Mutations in a nanobody directed at a LuxR family transcriptional regulator

The site on this LuxR family transcriptional regulator from Pseudomonadota mixes greasy side chains and prolines with acidic and basic groups. A binder must cover the nonpolar patches without stranding the charges beside them. All structures and outcomes here are computed, and none is confirmed by experiment.

Target sequence: MKWLSSTLVAISLALAGPAYSEPIGHSGLIGKWAVDVSRLPIPAEVRPKSVSVTFAEAEGGRLFTRVEVVDPNGAVLYAESVAELNGTPVVVKGNLEADTAAVSMPAPGVLVMQLSRAGVPGSTRIYTVAADRKSMTETAANFGEDGRPVMRTHQFSRVQ

Starting nanobody: QVQLQESGGGLVQAGGSLRLSCAASGNPFIPIWWGWYRQAPGKEREFVAAITLGGSTYYADSVKGRFTISRDNAKNTVYLQMNSLKPEDTAVYYCASDYGDYWGQGTQVTVSS

This is the structural model for those sequences.
Amino acid sequence: MKWLSSTLVAISLALAGPAYSEPIGHSGLIGKWAVDVSRLPIPAEVRPKSVSVTFAEAEGGRLFTRVEVVDPNGAVLYAESVAELNGTPVVVKGNLEADTAAVSMPAPGVLVMQLSRAGVPGSTRIYTVAADRKSMTETAANFGEDGRPVMRTHQFSRVQ
Amino acid sequence: QVQLQESGGGLVQAGGSLRLSCAASGNPFIPIWWGWYRQAPGKEREFVAAITLGGSTYYADSVKGRFTISRDNAKNTVYLQMNSLKPEDTAVYYCASDYGDYWGQGTQVTVSS
């Protein structure tokens, strides 16, 4: 097998407690991030033209998130939300799978996103920005039908 | 790995039809991409068909006009309708999701002459 995705554990952060909590949402996460679609293990004709996630600051210290997939024919699939970093659920706009998201930032450069659809739990996504701020790992956590834990990682590179 | 489960394989005479199904386990996660692949004994695994969440479909030349991929998002299931089957369609058929991140265990399709 060509690639075994390294299952990267979220970095161990020694946090100094609440007095040192980073203000909402900005420890290297802000910007646009893309998957290298040329490395996807599927034929080139069926690869998406792009897979990206954008994080931006919105009013009131909230986080704007946009996930975007452009399929080979140019059709755009997306999900957008604007959320407080305190785990309060918000509506997800777009035509991807989730309709609700909640986010928190438990450490600098670490964003936890919980997704659901129609009141049923979806995946948990953990975004971890590398120390050089040029790469980001998405860890997707889920369960199989038998309750078996399932985890996958995807690598993103900063494009902005 | 058992996150995807294929079904519907079997033995069929040439010219016949089968419908394969593949269900993602457990929760409302809707794959943004489904693919079907197949592997005959002694051959490399080859692409058969794909469908995106937006409904765009793609087919290998060898199956165009005979196979139809579809999805039911409420059931987290992808289907492969295989018509006008030929002996050279004999293979283990695998479903995959999320651009190849997840694979099923495979289901055998055997087409007799």

Residues are numbered sequentially along each chain, without an antibody numbering scheme. Every mutation is in the binder, and each mutant is built on and compared with the baseline, the best design so far.

1. Trp33Gln with Tyr99Ser is a large predicted setback. In the baseline, Trp33 in CDR1 rests on target Ile42 and hydrogen-bonds to the Val46 backbone, while Tyr99 in CDR3 covers target Leu40, Ile42 and Pro48. The mutant has no reliable modelled placement. Small polar groups probably cannot cover this greasy patch, although the two mutations cannot be judged separately.

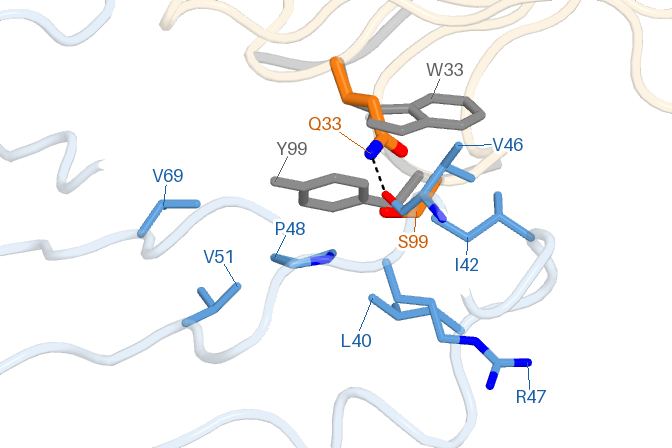
Tyr99Ser and Trp33Gln near Leu40, Ile42, Val46 and Pro48, with old side chains gray, new ones orange and target residues blue. The close-ups each come from a single predicted structure, whose polar contacts are dashed; some don't hold up in repeat predictions, and the text doesn't count them.

2. For the Ser56Arg, Tyr99Met mutant, predicted affinity declines steeply. Ser56 in CDR2 originally hydrogen-bonds to target Asp71, and Tyr99 lies on the nonpolar patch. Arginine could in principle pair with the aspartate, but no dependable complex emerges, and either mutation could be responsible.

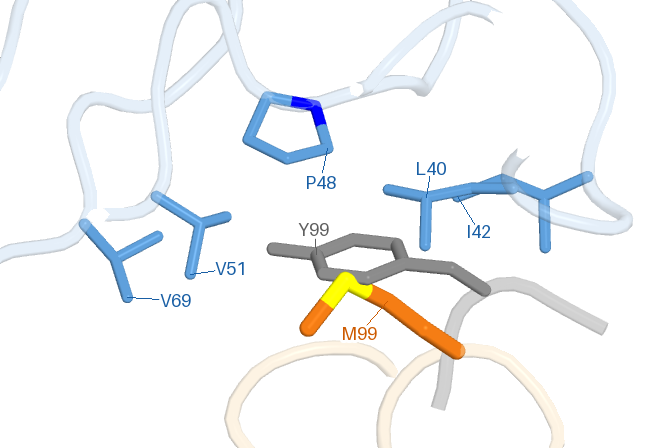
Tyr99Met beside target Leu40, Ile42 and Pro48.

3. The binder carrying Ile30Ser and Tyr58Phe is predicted to outperform the baseline. In CDR1, Ile30 leans on target Arg117, whereas serine only grazes target Glu97. In CDR2, Phe58 keeps the tyrosine's contacts with target Val46 and Pro72, and binder Thr52 gains a hydrogen bond to target Asp71. Serine plausibly suits its charged surroundings, and phenylalanine its nonpolar ones. Both mutations are carried forward.

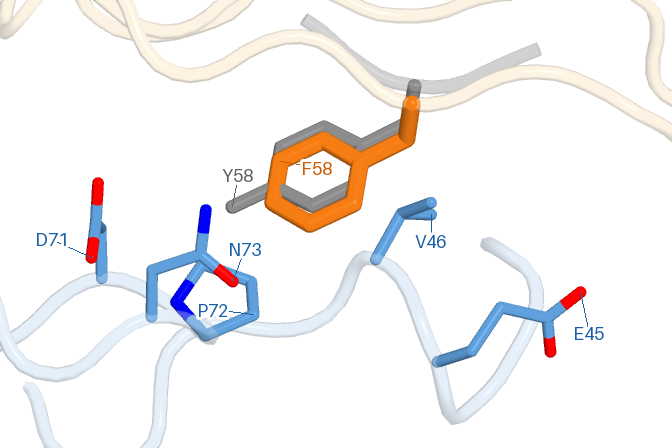
Tyr58Phe near target Val46, Asp71 and Pro72.

4. For Ser30Ala, predicted affinity relative to the baseline falls. Alanine sits against target Glu97, which serine only brushes. Closer contact brings no benefit, perhaps because a methyl group offers a carboxylate no polar partner.

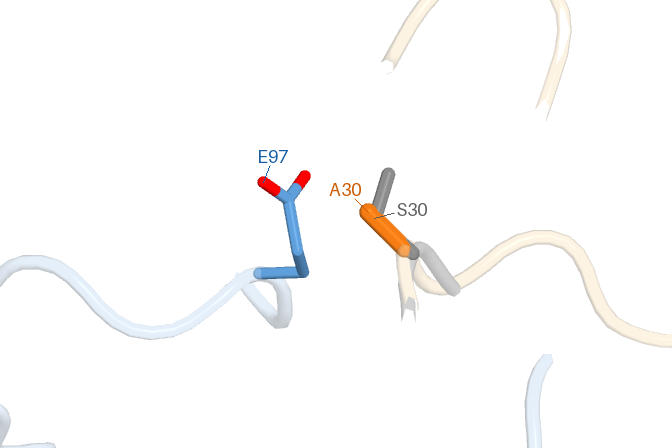
Ser30Ala next to target Glu97.

5. Asp98Glu is predicted to be a neutral change. Neither acid at this CDR3 position keeps a lasting contact with the target, which may explain why extra length matters little. Binder Ile32 newly meets target Leu77, and binder Ser56 meets target Asn73, without net benefit. Asp98 stays.

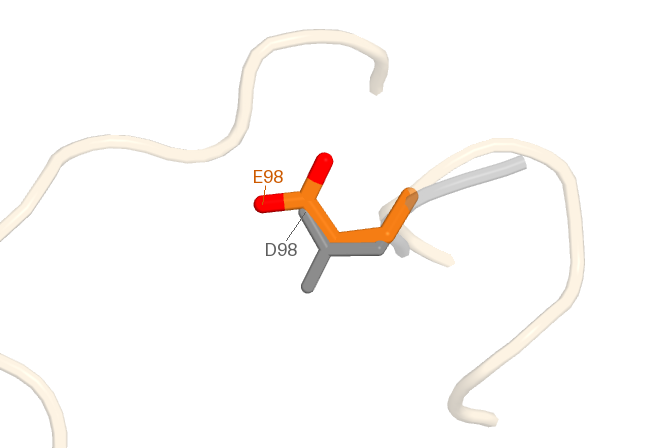
Asp98Glu, with no target residue close enough to be drawn.

6. With Gly54Arg, modelled affinity declines sharply. Gly54 in CDR2 hardly reaches target Leu77. Arginine does reach it, but binder Ala50 loses target Val46, and binder Ser56 loses its hydrogen bond to target Asp71. A long, charged side chain beside the leucine appears to unsettle the rest of the loop.

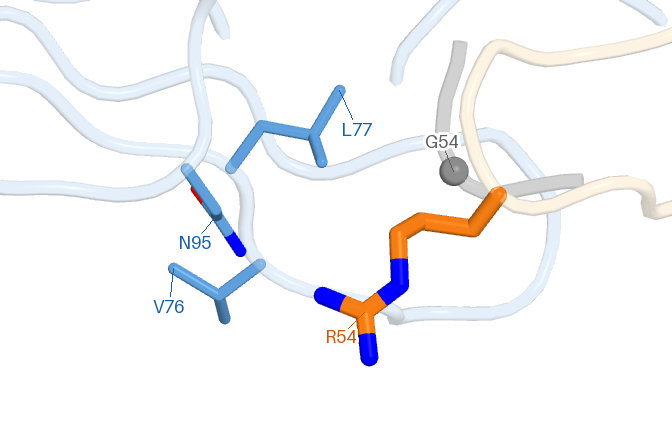
Gly54Arg near target Val76, Leu77 and Asn95.

7. The binder carrying Gly100Arg and Asp101Tyr is predicted to fall far short of the baseline. Originally in CDR3, Gly100 skims target Ile42 and Asp101 hydrogen-bonds to target His154. The binder now shifts, leaving Arg100 at the fringe of target Glu145 and Tyr101 against target Pro43, while CDR1 loses contacts with target Leu115, Gly122 and Glu145. Added bulk and the lost acid may both contribute.

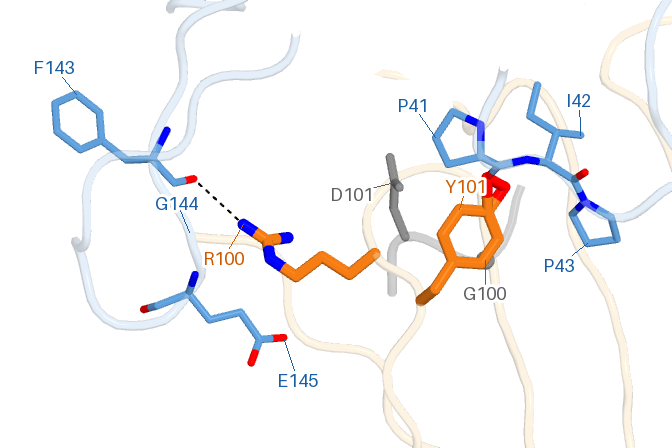
Gly100Arg and Asp101Tyr near target Ile42, Pro43 and Glu145, with the old binder laid onto the new pose.

8. For Phe58Leu with Tyr99Arg, expected affinity falls a long way. The mutations remove one ring from target Val46 and Pro72 and another from target Leu40, Ile42 and Pro48, and the binder finds no credible position. A charge on the greasy patch is a likely liability, but its effect is not isolated.

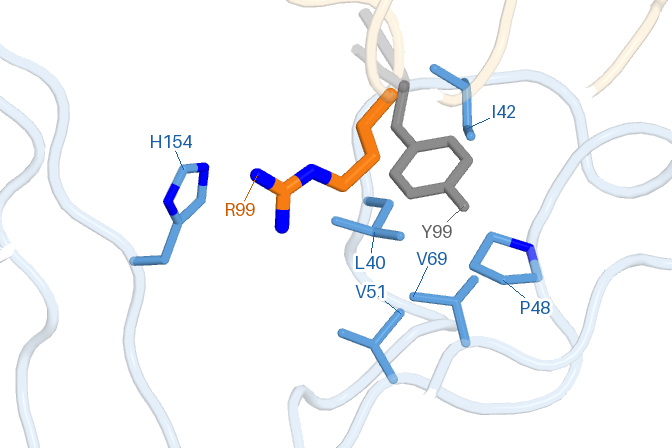
Tyr99Arg facing target Leu40, Ile42 and Pro48.

9. Gly54Leu is a predicted setback. Leucine contacts target Leu77 more fully than glycine does, and binder Ser30 settles against target Glu97. However, hydrogen bonds from binder Thr52 to target Asp71 and from binder Ser25 to target Glu145 disappear. Leucine matches its neighbour chemically but may be too large.

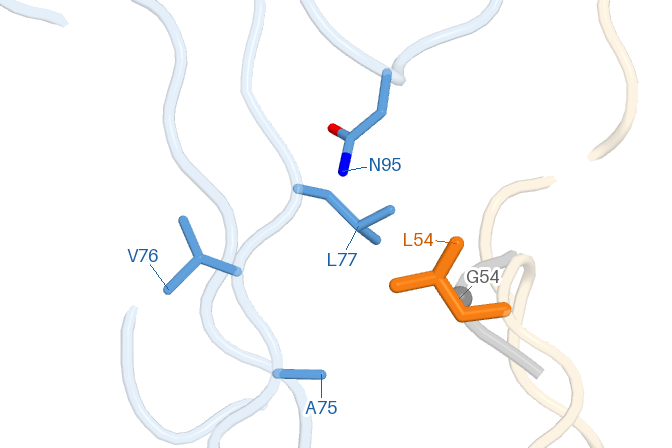
Gly54Leu near target Ala75, Leu77 and Asn95.

10. For the reversion Ser30Ile, computed affinity declines. The side chain leaves the edge of target Glu97 and returns to target Arg117, while binder Phe29 loses target Ala98 and Leu115. Serine is therefore preferred when Phe58 is held constant, possibly because it is both polar and small enough to let Phe29 settle.

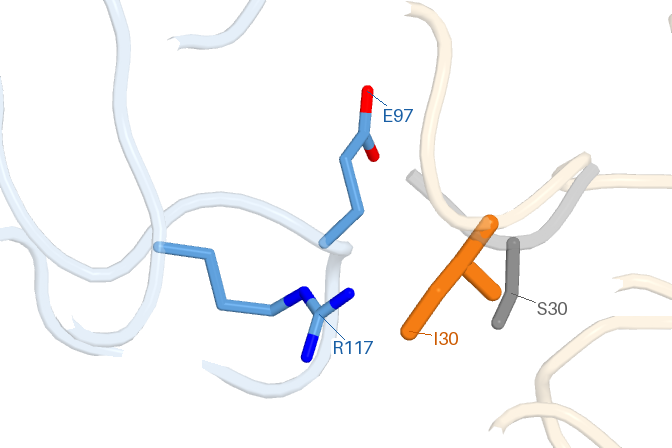
Ser30Ile with target Glu97 and Arg117.

11. The binder carrying Asp101Glu is predicted to surpass the baseline. Both acids hydrogen-bond to target His154, so the local contact does not explain the gain. The extra methylene may let the binder reseat slightly: the backbone of its Gly26 replaces Ser25 in bonding to target Glu145, and its Pro28 trades target Val120 for Asn142. Glu101 joins the baseline.

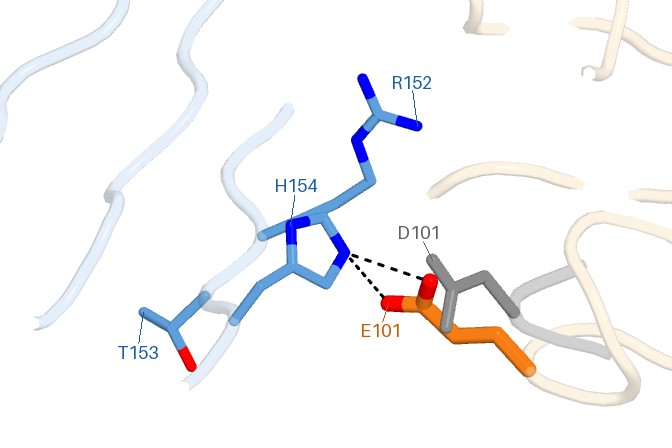
Asp101Glu near target Arg152, Thr153 and His154.

12. For Gly100Pro, predicted affinity falls markedly. Glycine lightly touches target Pro41 and Ile42, and proline only Pro41. The binder moves, and although its Trp33 gains packing against target Pro43 and Val46, it loses the hydrogen bond to the Val46 backbone. CDR1 also lets go of target Gly122 and its bond to Asn142. CDR3 may need a backbone conformation that proline forbids.

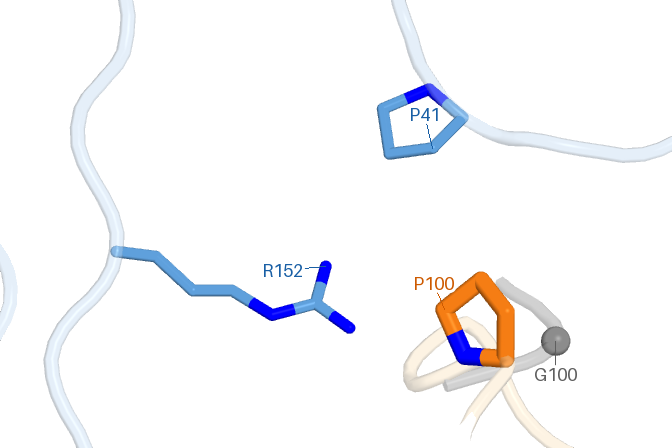
Gly100Pro near target Pro41 and Arg152, with the old binder laid onto the new pose.

13. Tyr99Met alone is a large predicted setback. Methionine keeps the tyrosine's contacts with target Leu40, Ile42 and Pro48 and adds Val51, while the bond from binder Gly26 to target Glu145 is lost. These contacts hardly account for so large a drop. A broad, rigid ring may fit the patch better than a flexible chain, consistent with mutants 1, 2 and 8.

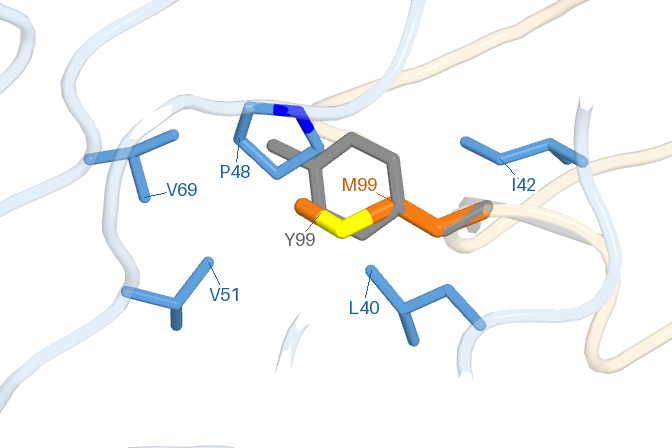
Tyr99Met among target Leu40, Ile42, Pro48 and Val51.

14. With Phe29Tyr and Ser30Arg, modelled affinity declines severely. In the current baseline, Phe29 nestles among target Glu97, Ala98, Leu115 and Gly122, and Ser30 hydrogen-bonds to Glu97 through both backbone and side chain. Tyr29 holds no stable contact, Arg30 approaches the like charge of target Arg117, and binder Gly26 loses its bonds to target Asn142 and Glu145. An ill-fitting hydroxyl and charge repulsion are both plausible causes.

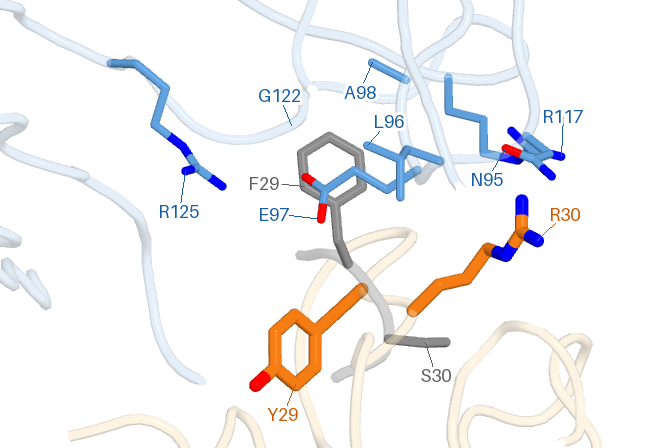
Phe29Tyr and Ser30Arg near target Glu97, Ala98, Arg117 and Gly122.

15. The binder carrying Leu53Ile is predicted to underperform the baseline. Leu53 in CDR2 spans target Leu96 and Glu97, whereas isoleucine touches only Glu97. Branching closer to the backbone may fit this surface less well, even with hydrophobicity essentially unchanged.

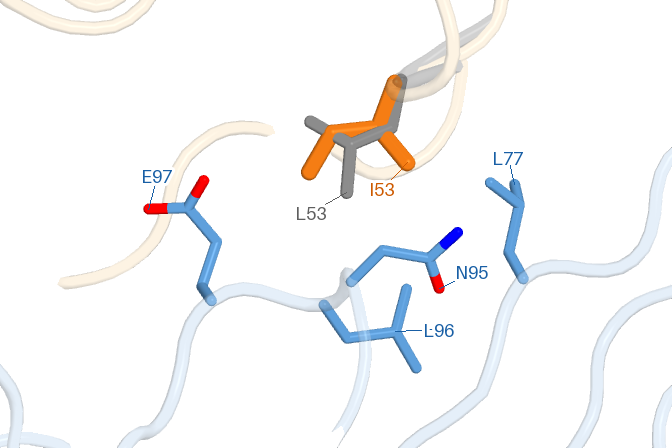
Leu53Ile near target Leu77, Leu96 and Glu97.

16. For Gly54Ala, predicted affinity rises. The methyl group turns a marginal touch on target Leu77 into packing, and binder Trp33 gains packing against target Val46. Binder Leu53 loses target Leu96, so that contact is evidently dispensable here. Alanine seems to fill a small space without the disruption that leucine and arginine cause, and it is carried forward.

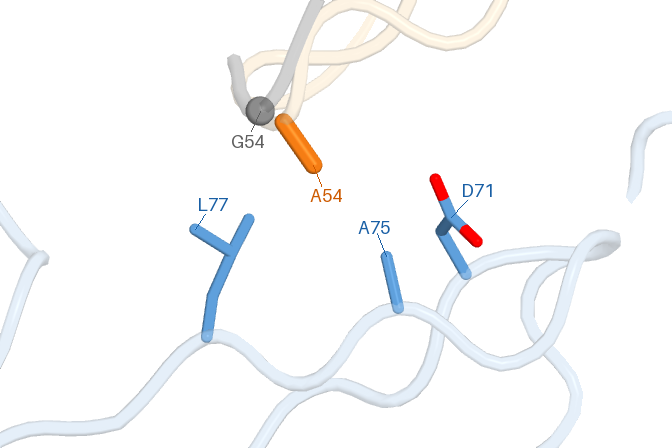
Gly54Ala near target Asp71, Ala75 and Leu77.

17. Ser30Ile with Ala54Arg is a large predicted setback. Isoleucine gives up the serine's hydrogen bonds to target Glu97, while arginine, like alanine, lies against target Leu77. The binder is displaced, and its Phe29 loses target Glu97 and meets Ser123. The result agrees with mutants 6 and 10, where each incoming residue is unfavorable alone.

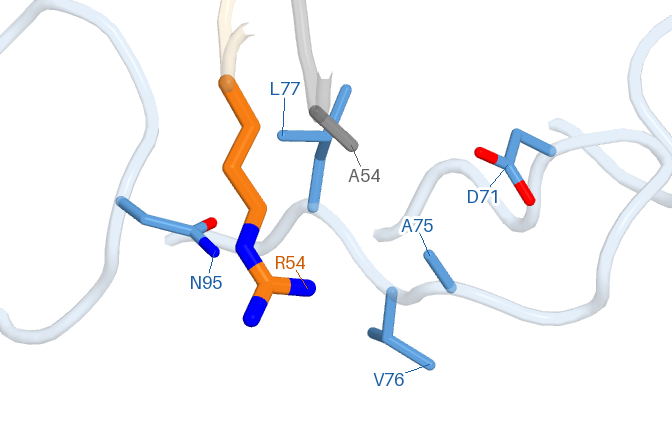
Ala54Arg near target Asp71, Leu77 and Asn95.

The best design overall is mutant 16, carrying Ile30Ser, Gly54Ala, Tyr58Phe and Asp101Glu. It is predicted to bind far better than the starting nanobody, with a confidently modelled interface.

Final sequence: QVQLQESGGGLVQAGGSLRLSCAASGNPFSPIWWGWYRQAPGKEREFVAAITLAGSTFYADSVKGRFTISRDNAKNTVYLQMNSLKPEDTAVYYCASDYGEYWGQGTQVTVSS

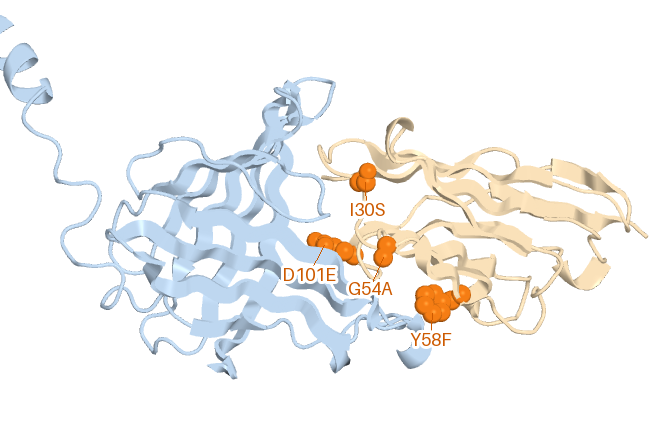
The final complex, with the target pale blue, the binder pale orange and side chains that differ from the start as orange spheres.

Against this target, the predictions favor aromatic cover for the nonpolar patches, most clearly binder Tyr99 on target Leu40, Ile42 and Pro48. Binder Trp33 over target Ile42 and Val46, Phe58 over Val46 and Pro72, and Phe29 against Ala98 and Leu115 also carry the interface, although these are mutated only in combination. Beside target Leu77, binder position 54 favors a single methyl group, with leucine preferred to isoleucine at position 53.

At the polar edges, the predictions favor a small hydroxyl at binder position 30 for target Glu97 and glutamate at 101 for target His154. In the final model, binder Thr52 and Ser56 bond to target Asp71, and binder Asp98 forms a salt bridge with target Arg152. The changes to avoid are loss of the ring at 99, bulk at 54, nonpolar residues at 30 and proline in place of Gly100. Every mutant that introduces arginine is also predicted to bind far worse, though only at position 54 is that effect isolated.